The starting design was a 63-residue helical minibinder that laid its second and third helices against a helical surface of adenylosuccinate lyase from Eubacteriales.

Target sequence: MSFTTAQEILSLWAKNETPEARRERLEIKALRRDLETAQEGIQEAIARYRKVKLRARSKKQANSPDVFAELDAYSSQEDIRTAYGYEMISESEMDRLMNLWELREQSKQAEGPYRDRCVEMLELASQAVWDAYSAPILAYEEKVSQMHRDAERIAAENRRRNTERAR

Starting binder: SSRELRRRLAGMSWEEILDEAEELLEEALEASREVRENPGDRRARRRFKRRAFEFLSYHFAIP

On binder helix 2, Glu15, Asp19, Glu22 and Glu26 faced a basic patch formed by target Arg50, Lys53, Arg57 and Lys60, while Leu18, Leu25 and Leu29 supplied nonpolar packing. On helix 3, Phe48 and Phe55 covered the target between Ala125 and Ile137, and Arg45 paired with target Glu141. All structures and effects described here were computed, not measured.

## Mutant 1: L18I/F60A

L18I/F60A was predicted to leave the stability of the complex essentially unchanged. Isoleucine, similar to leucine in size and hydrophobicity, kept the packing against target Tyr49, Lys53 and Cys118. Binder position 60 had no consistent contact with the target before or after. The starting design remained the current lead.

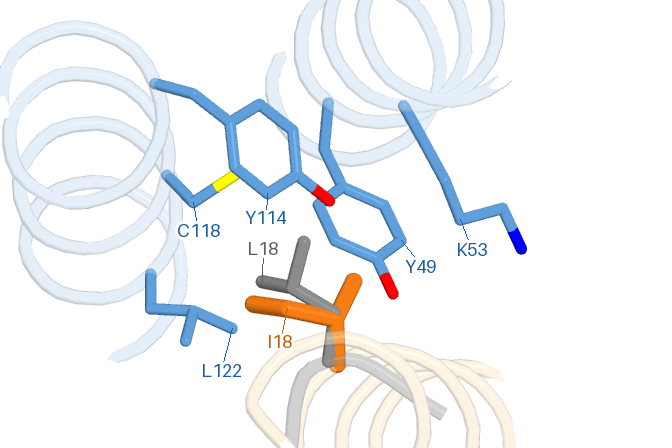
L18I near target Tyr49, Lys53 and Cys118, with the old side chain gray, the new one orange and target residues blue. Dashes in these pictures mark polar contacts in a single prediction; the discussion ignores those that don't recur across predictions.

## Mutant 2: S32P/F48V

With S32P/F48V, the modelled binder gripped the target less well. Ser32 had hydrogen-bonded to target Gln39, and Phe48 had rested against target Ala132, Tyr133 and Ile137. The mutant could not be placed reliably, so helix strain from proline and lost aromatic packing both remained possible causes.

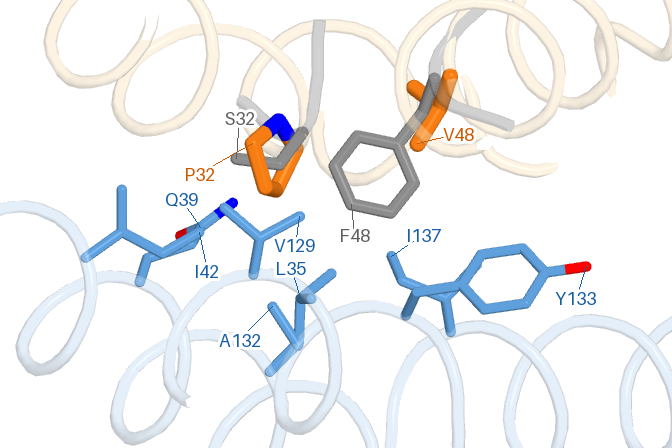
S32P/F48V laid onto the earlier pose, near target Gln39, Tyr133 and Ile137.

## Mutant 3: E15D/L18P

Once the binder acquired E15D/L18P, the complex was expected to be less stable. Glu15 had formed a salt bridge with target Lys60, and Leu18 had engaged target Tyr49, Lys53 and Cys118. No dependable pose emerged. Proline, lacking the amide hydrogen that helices rely on, was a plausible culprit.

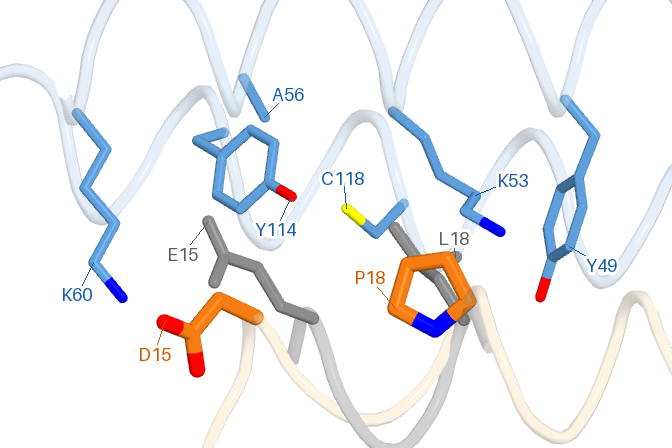
E15D/L18P laid onto the earlier pose, near target Tyr49, Lys53 and Lys60.

## Mutant 4: L29P

The prediction for L29P, in short, was weaker binding. Leu29 had covered target Ile42, Gln43 and Ile46, whereas the mutant had no well-defined placement. Proline probably distorted the middle of helix 2.

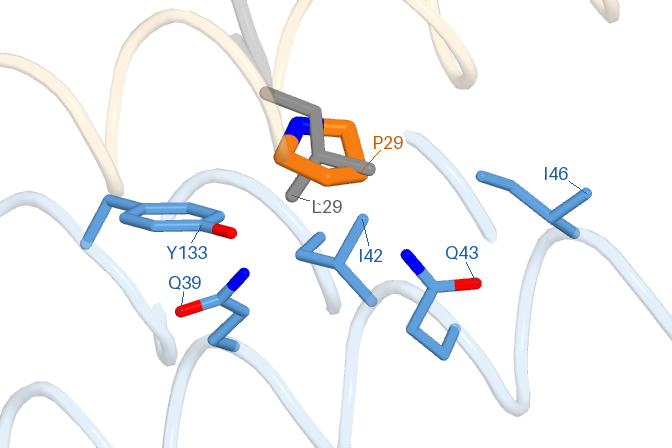
L29P near target Ile42, Gln43 and Ile46.

## Mutant 5: A21P/R33Y

The A21P/R33Y mutant was predicted to bind less avidly than the current lead. Ala21 had only grazed target Tyr49 and Leu122, as Arg33 had target Gln39 and Gln43, yet the pose became uncertain. With so little contact to lose, helix disruption seemed plausible, although the tyrosine may have contributed.

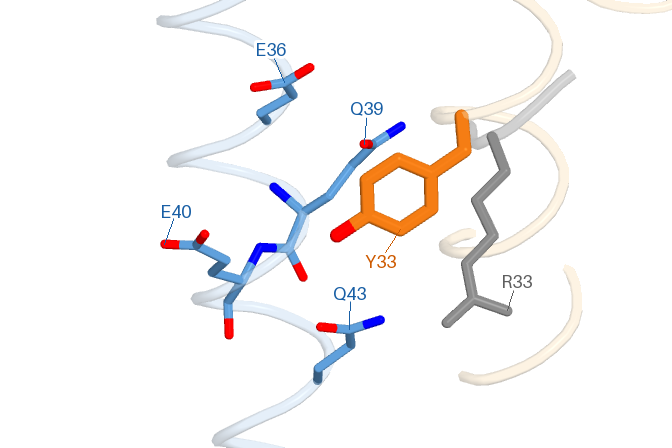
R33Y laid onto the earlier pose, near target Gln39 and Gln43.

## Mutant 6: F48D

The F48D change seemed to hurt predicted binding. Phe48 had occupied the largely nonpolar patch of target Ala132, Tyr133 and Ile137, and the mutant found no convincing fit. A short, charged side chain would cover less of that surface and be costly to bury.

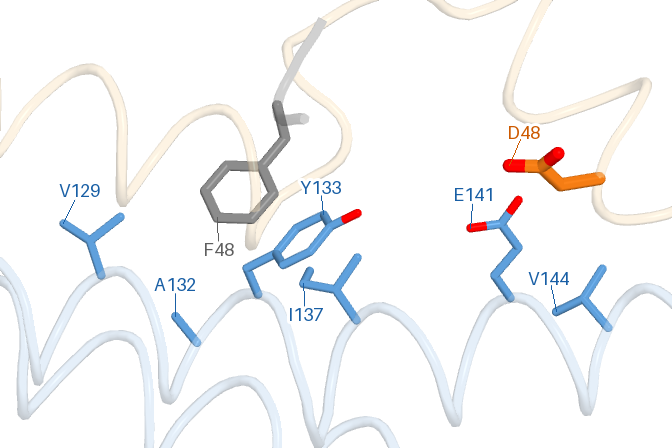
F48D laid onto the earlier pose, near target Ala132, Tyr133 and Ile137.

## Mutant 7: E15D/L29A

E15D/L29A greatly stabilized the modelled complex. Asp15 kept the salt bridge to target Lys60 and added a salt bridge, packing and a backbone hydrogen bond with target Arg57. Ala29 only brushed the surface that leucine had covered. Elsewhere, binder Arg33 gained packing against target Gln39, and binder Pro63 lost its hydrogen bond to target Arg115.

The shorter acid may have fitted the basic patch better, or alanine may have let the helix settle, but neither was tested alone. This mutant became the current lead, and both substitutions were carried forward.

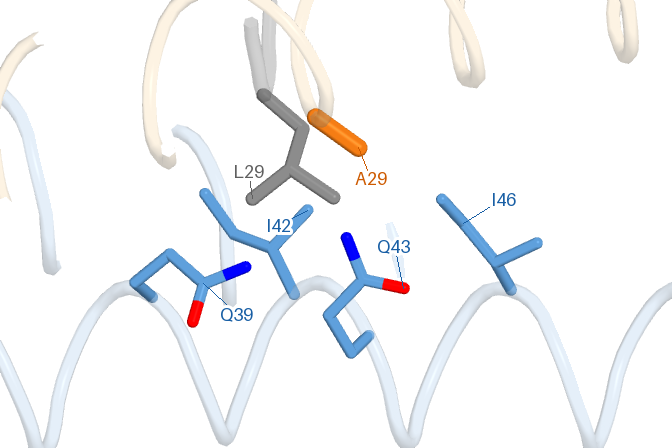
L29A near target Gln39, Ile42, Gln43 and Ile46.

## Mutant 8: R45Y

With R45Y, the binder's predicted grip was far worse. Arg45 had lain against target Tyr140 and formed a salt bridge with target Glu141, while the mutant could not be positioned with confidence. A rigid, uncharged ring may have been a poor fit here.

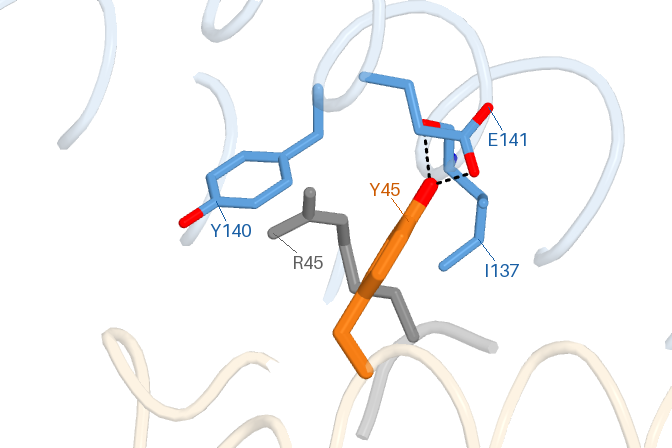
R45Y near target Ile137, Tyr140 and Glu141.

## Mutant 9: S32P

With S32P added, the complex was expected to be less stable. In the current lead, Ser32 had only skimmed target Gln39 and Ile42. Proline packed against Gln39, but nearby contacts shifted, and binder Val35 and Pro39 lost target Leu35 and Arg32, respectively. This suggested a disturbance at the end of helix 2.

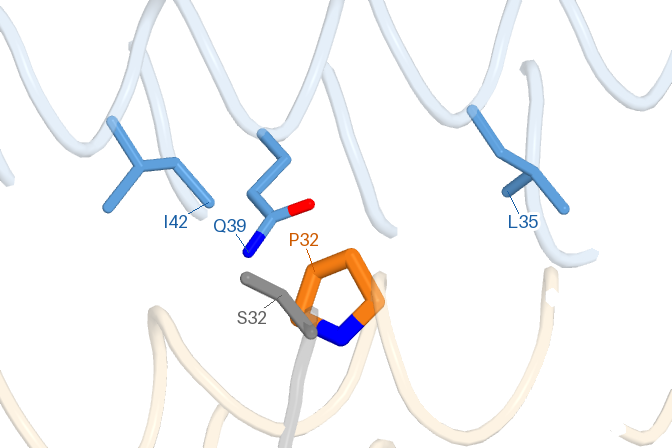
S32P near target Leu35, Gln39 and Ile42.

## Mutant 10: K49H

In brief, K49H gave much weaker predicted binding. Histidine retained the contact with target Tyr133 but lost the salt bridge that Lys49 made to target Glu141 in this lead. Binder Val35 and Pro39 also lost packing. Being shorter and mostly neutral, histidine probably could not match lysine's reach and charge.

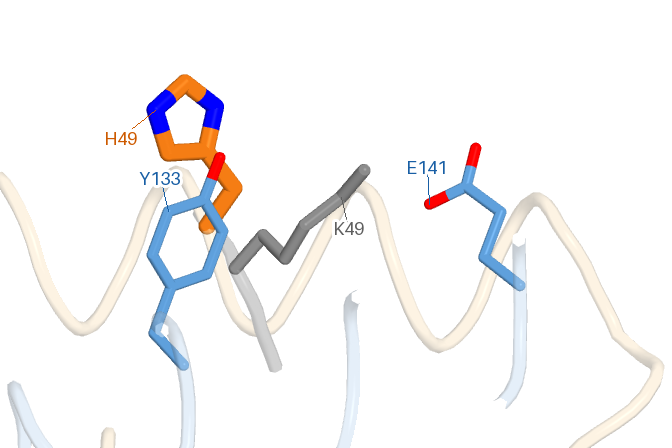
K49H near target Tyr133 and Glu141.

## Mutant 11: D15P

The D15P mutant was expected to bind far less avidly than the current lead. Salt bridges to target Arg57 and Lys60 gave way to a glancing contact with Lys60, and binder Glu22 lost its packing against target Arg50. The missing charge was a likely cause, perhaps compounded by proline's backbone constraints.

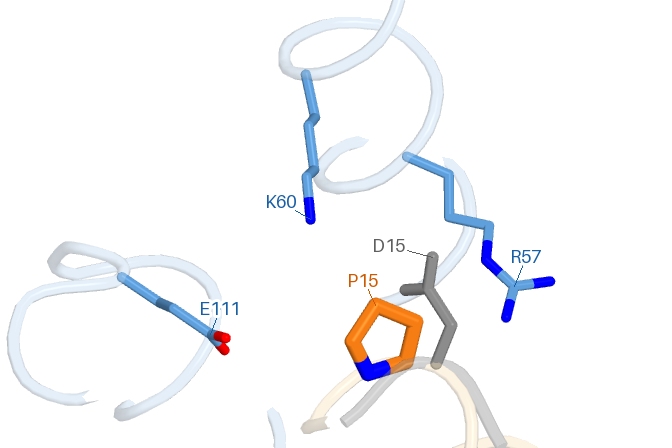
D15P near target Arg57 and Lys60.

## Mutant 12: L25M

L25M seemed to do little to computed binding. Methionine kept leucine's contacts with target Ile46 and Ala125 and also reached target Tyr49 and Leu122, while binder Trp14 lost target Val119. Wider contact brought no clear benefit, and Leu25 was retained.

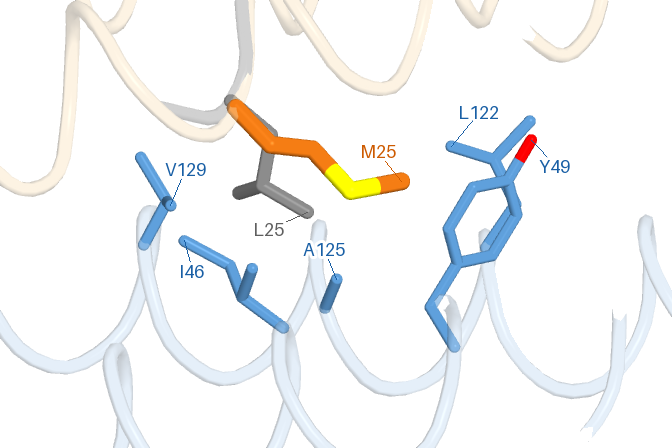
L25M near target Ile46, Tyr49, Leu122 and Ala125.

## Mutant 13: S32L

S32L stabilized the predicted complex. Where serine had made only light contact, leucine packed against target Ala38 and Gln39. Binder Ala29 and Arg33 gained backbone hydrogen bonds to that glutamine, although binder Arg33 and Arg36 stopped packing against it. A larger, helix-friendly side chain apparently filled spare room. This mutant became the current lead.

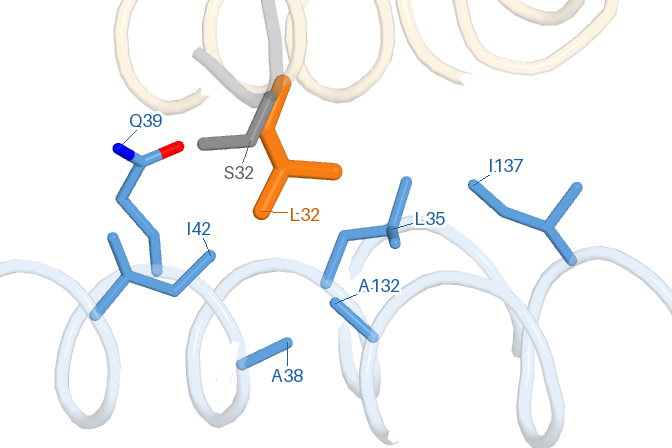
S32L near target Ala38, Gln39 and Ile42.

## Mutant 14: R45V/H59F

With R45V/H59F, the modelled grip was about the same. Val45 still touched target Tyr140 and Glu141 but lacked the salt bridge. Phe59 kept histidine's packing against target Leu122, Glu123 and Ser126 without the hydrogen bond to Glu123. New contacts from binder Leu32 and Val35 to target Ile137 may have compensated. Neither substitution was kept.

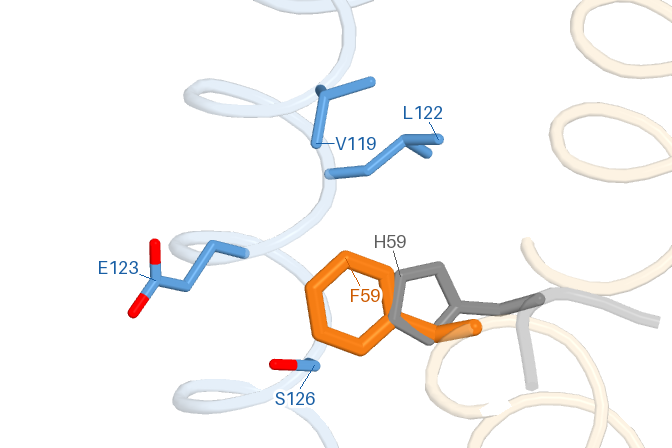
H59F near target Leu122, Glu123 and Ser126.

## Mutant 15: L18F/E22A

After L18F/E22A, the complex was predicted to be far less stable. Phe18 left target Lys53 and reached target Arg115, Val119 and Leu122, while Ala22 gave up the salt bridges to target Arg50 and Lys53. Binder Asp15 also lost some contact with target Arg57. Lost charge, added bulk or both could have been responsible.

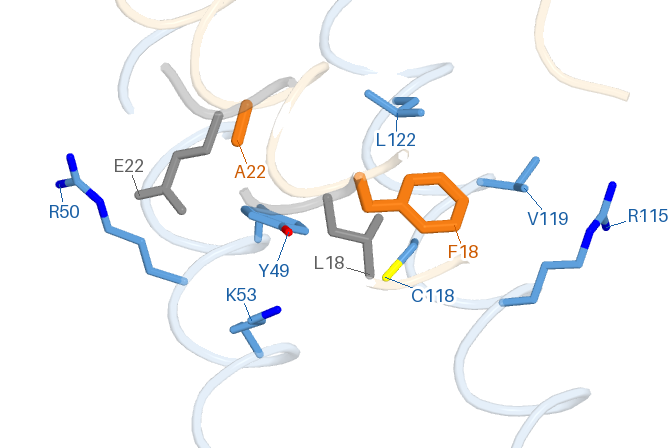
L18F/E22A near target Tyr49, Arg50, Lys53 and Cys118.

## Mutant 16: R36L/R45Q

For R36L/R45Q, the forecast was much poorer binding. Leu36 kept arginine's contacts and added packing against target Arg32 and Gln39. Gln45 touched only target Glu141, whose salt bridge passed to binder Lys49. Farther away, binder Asp15 let go of target Arg57. The losses apparently outweighed the gains, but could not be assigned to one substitution.

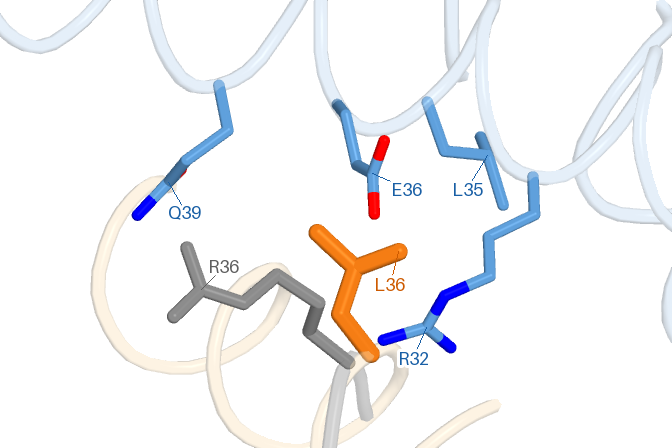
R36L near target Arg32, Leu35, Glu36 and Gln39.

## Mutant 17: A21T/R36F

A21T/R36F seemed to hurt predicted binding severely. Thr21 kept alanine's contact with target Leu122 and added a hydrogen bond to target Tyr49. Phe36 lay against target Arg32 and Glu36, but lost the backbone hydrogen bond to the former and the packing against target Leu35. Binder Asp15 again lost target Arg57, a distant effect that the local contacts did not explain.

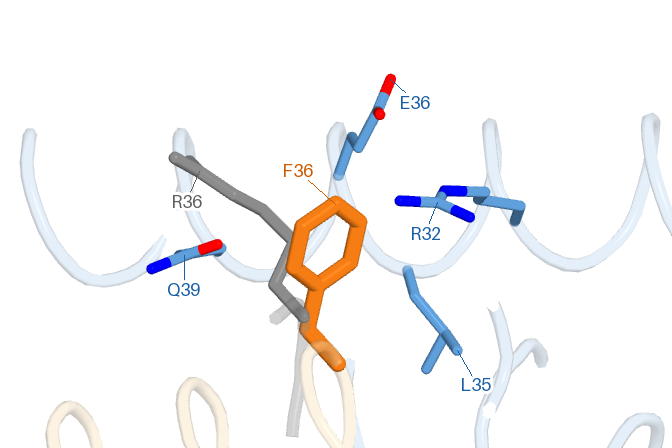
R36F near target Arg32, Leu35 and Glu36.

## What the target wants from a binder

The best design was E15D/L29A/S32L, predicted to bind far better than the start, with a confidently modelled interface.

Final binder: SSRELRRRLAGMSWDEILDEAEELLEEAAEALREVRENPGDRRARRRFKRRAFEFLSYHFAIP

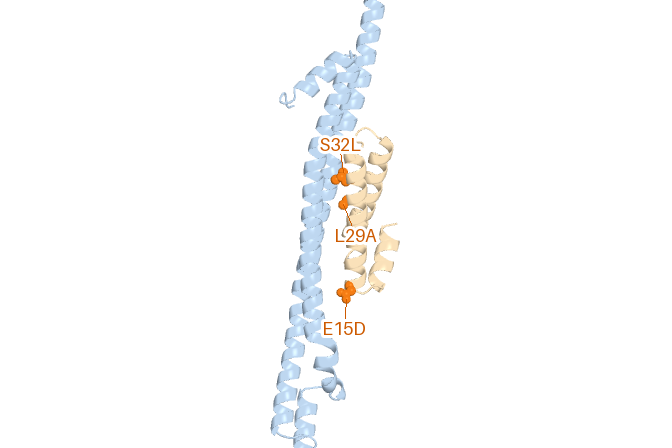
The final complex, with the target pale blue, the binder pale orange and the side chains changed by E15D/L29A/S32L as orange spheres.

The predictions favored acidic side chains at binder positions 15, 19, 22 and 26, facing the target's basic patch, with Asp15 engaging both target Arg57 and Lys60. Binder Trp14, Leu18, Leu25, Phe48 and Phe55 carried much of the nonpolar interface. Near target Gln39, leucine was preferred at binder position 32, beside a small Ala29 whose benefit was seen only together with Asp15. Long, basic side chains at binder positions 45 and 49 suited the region around target Glu141, although Val45 was tolerated alongside Phe59.

The predictions disfavored proline in binder helix 2, aspartate at 48, tyrosine at 45 and histidine at 49. They also argued against the paired substitutions that removed binder Glu22 or Arg36, each of which added local contacts while loosening the hold on target Arg57.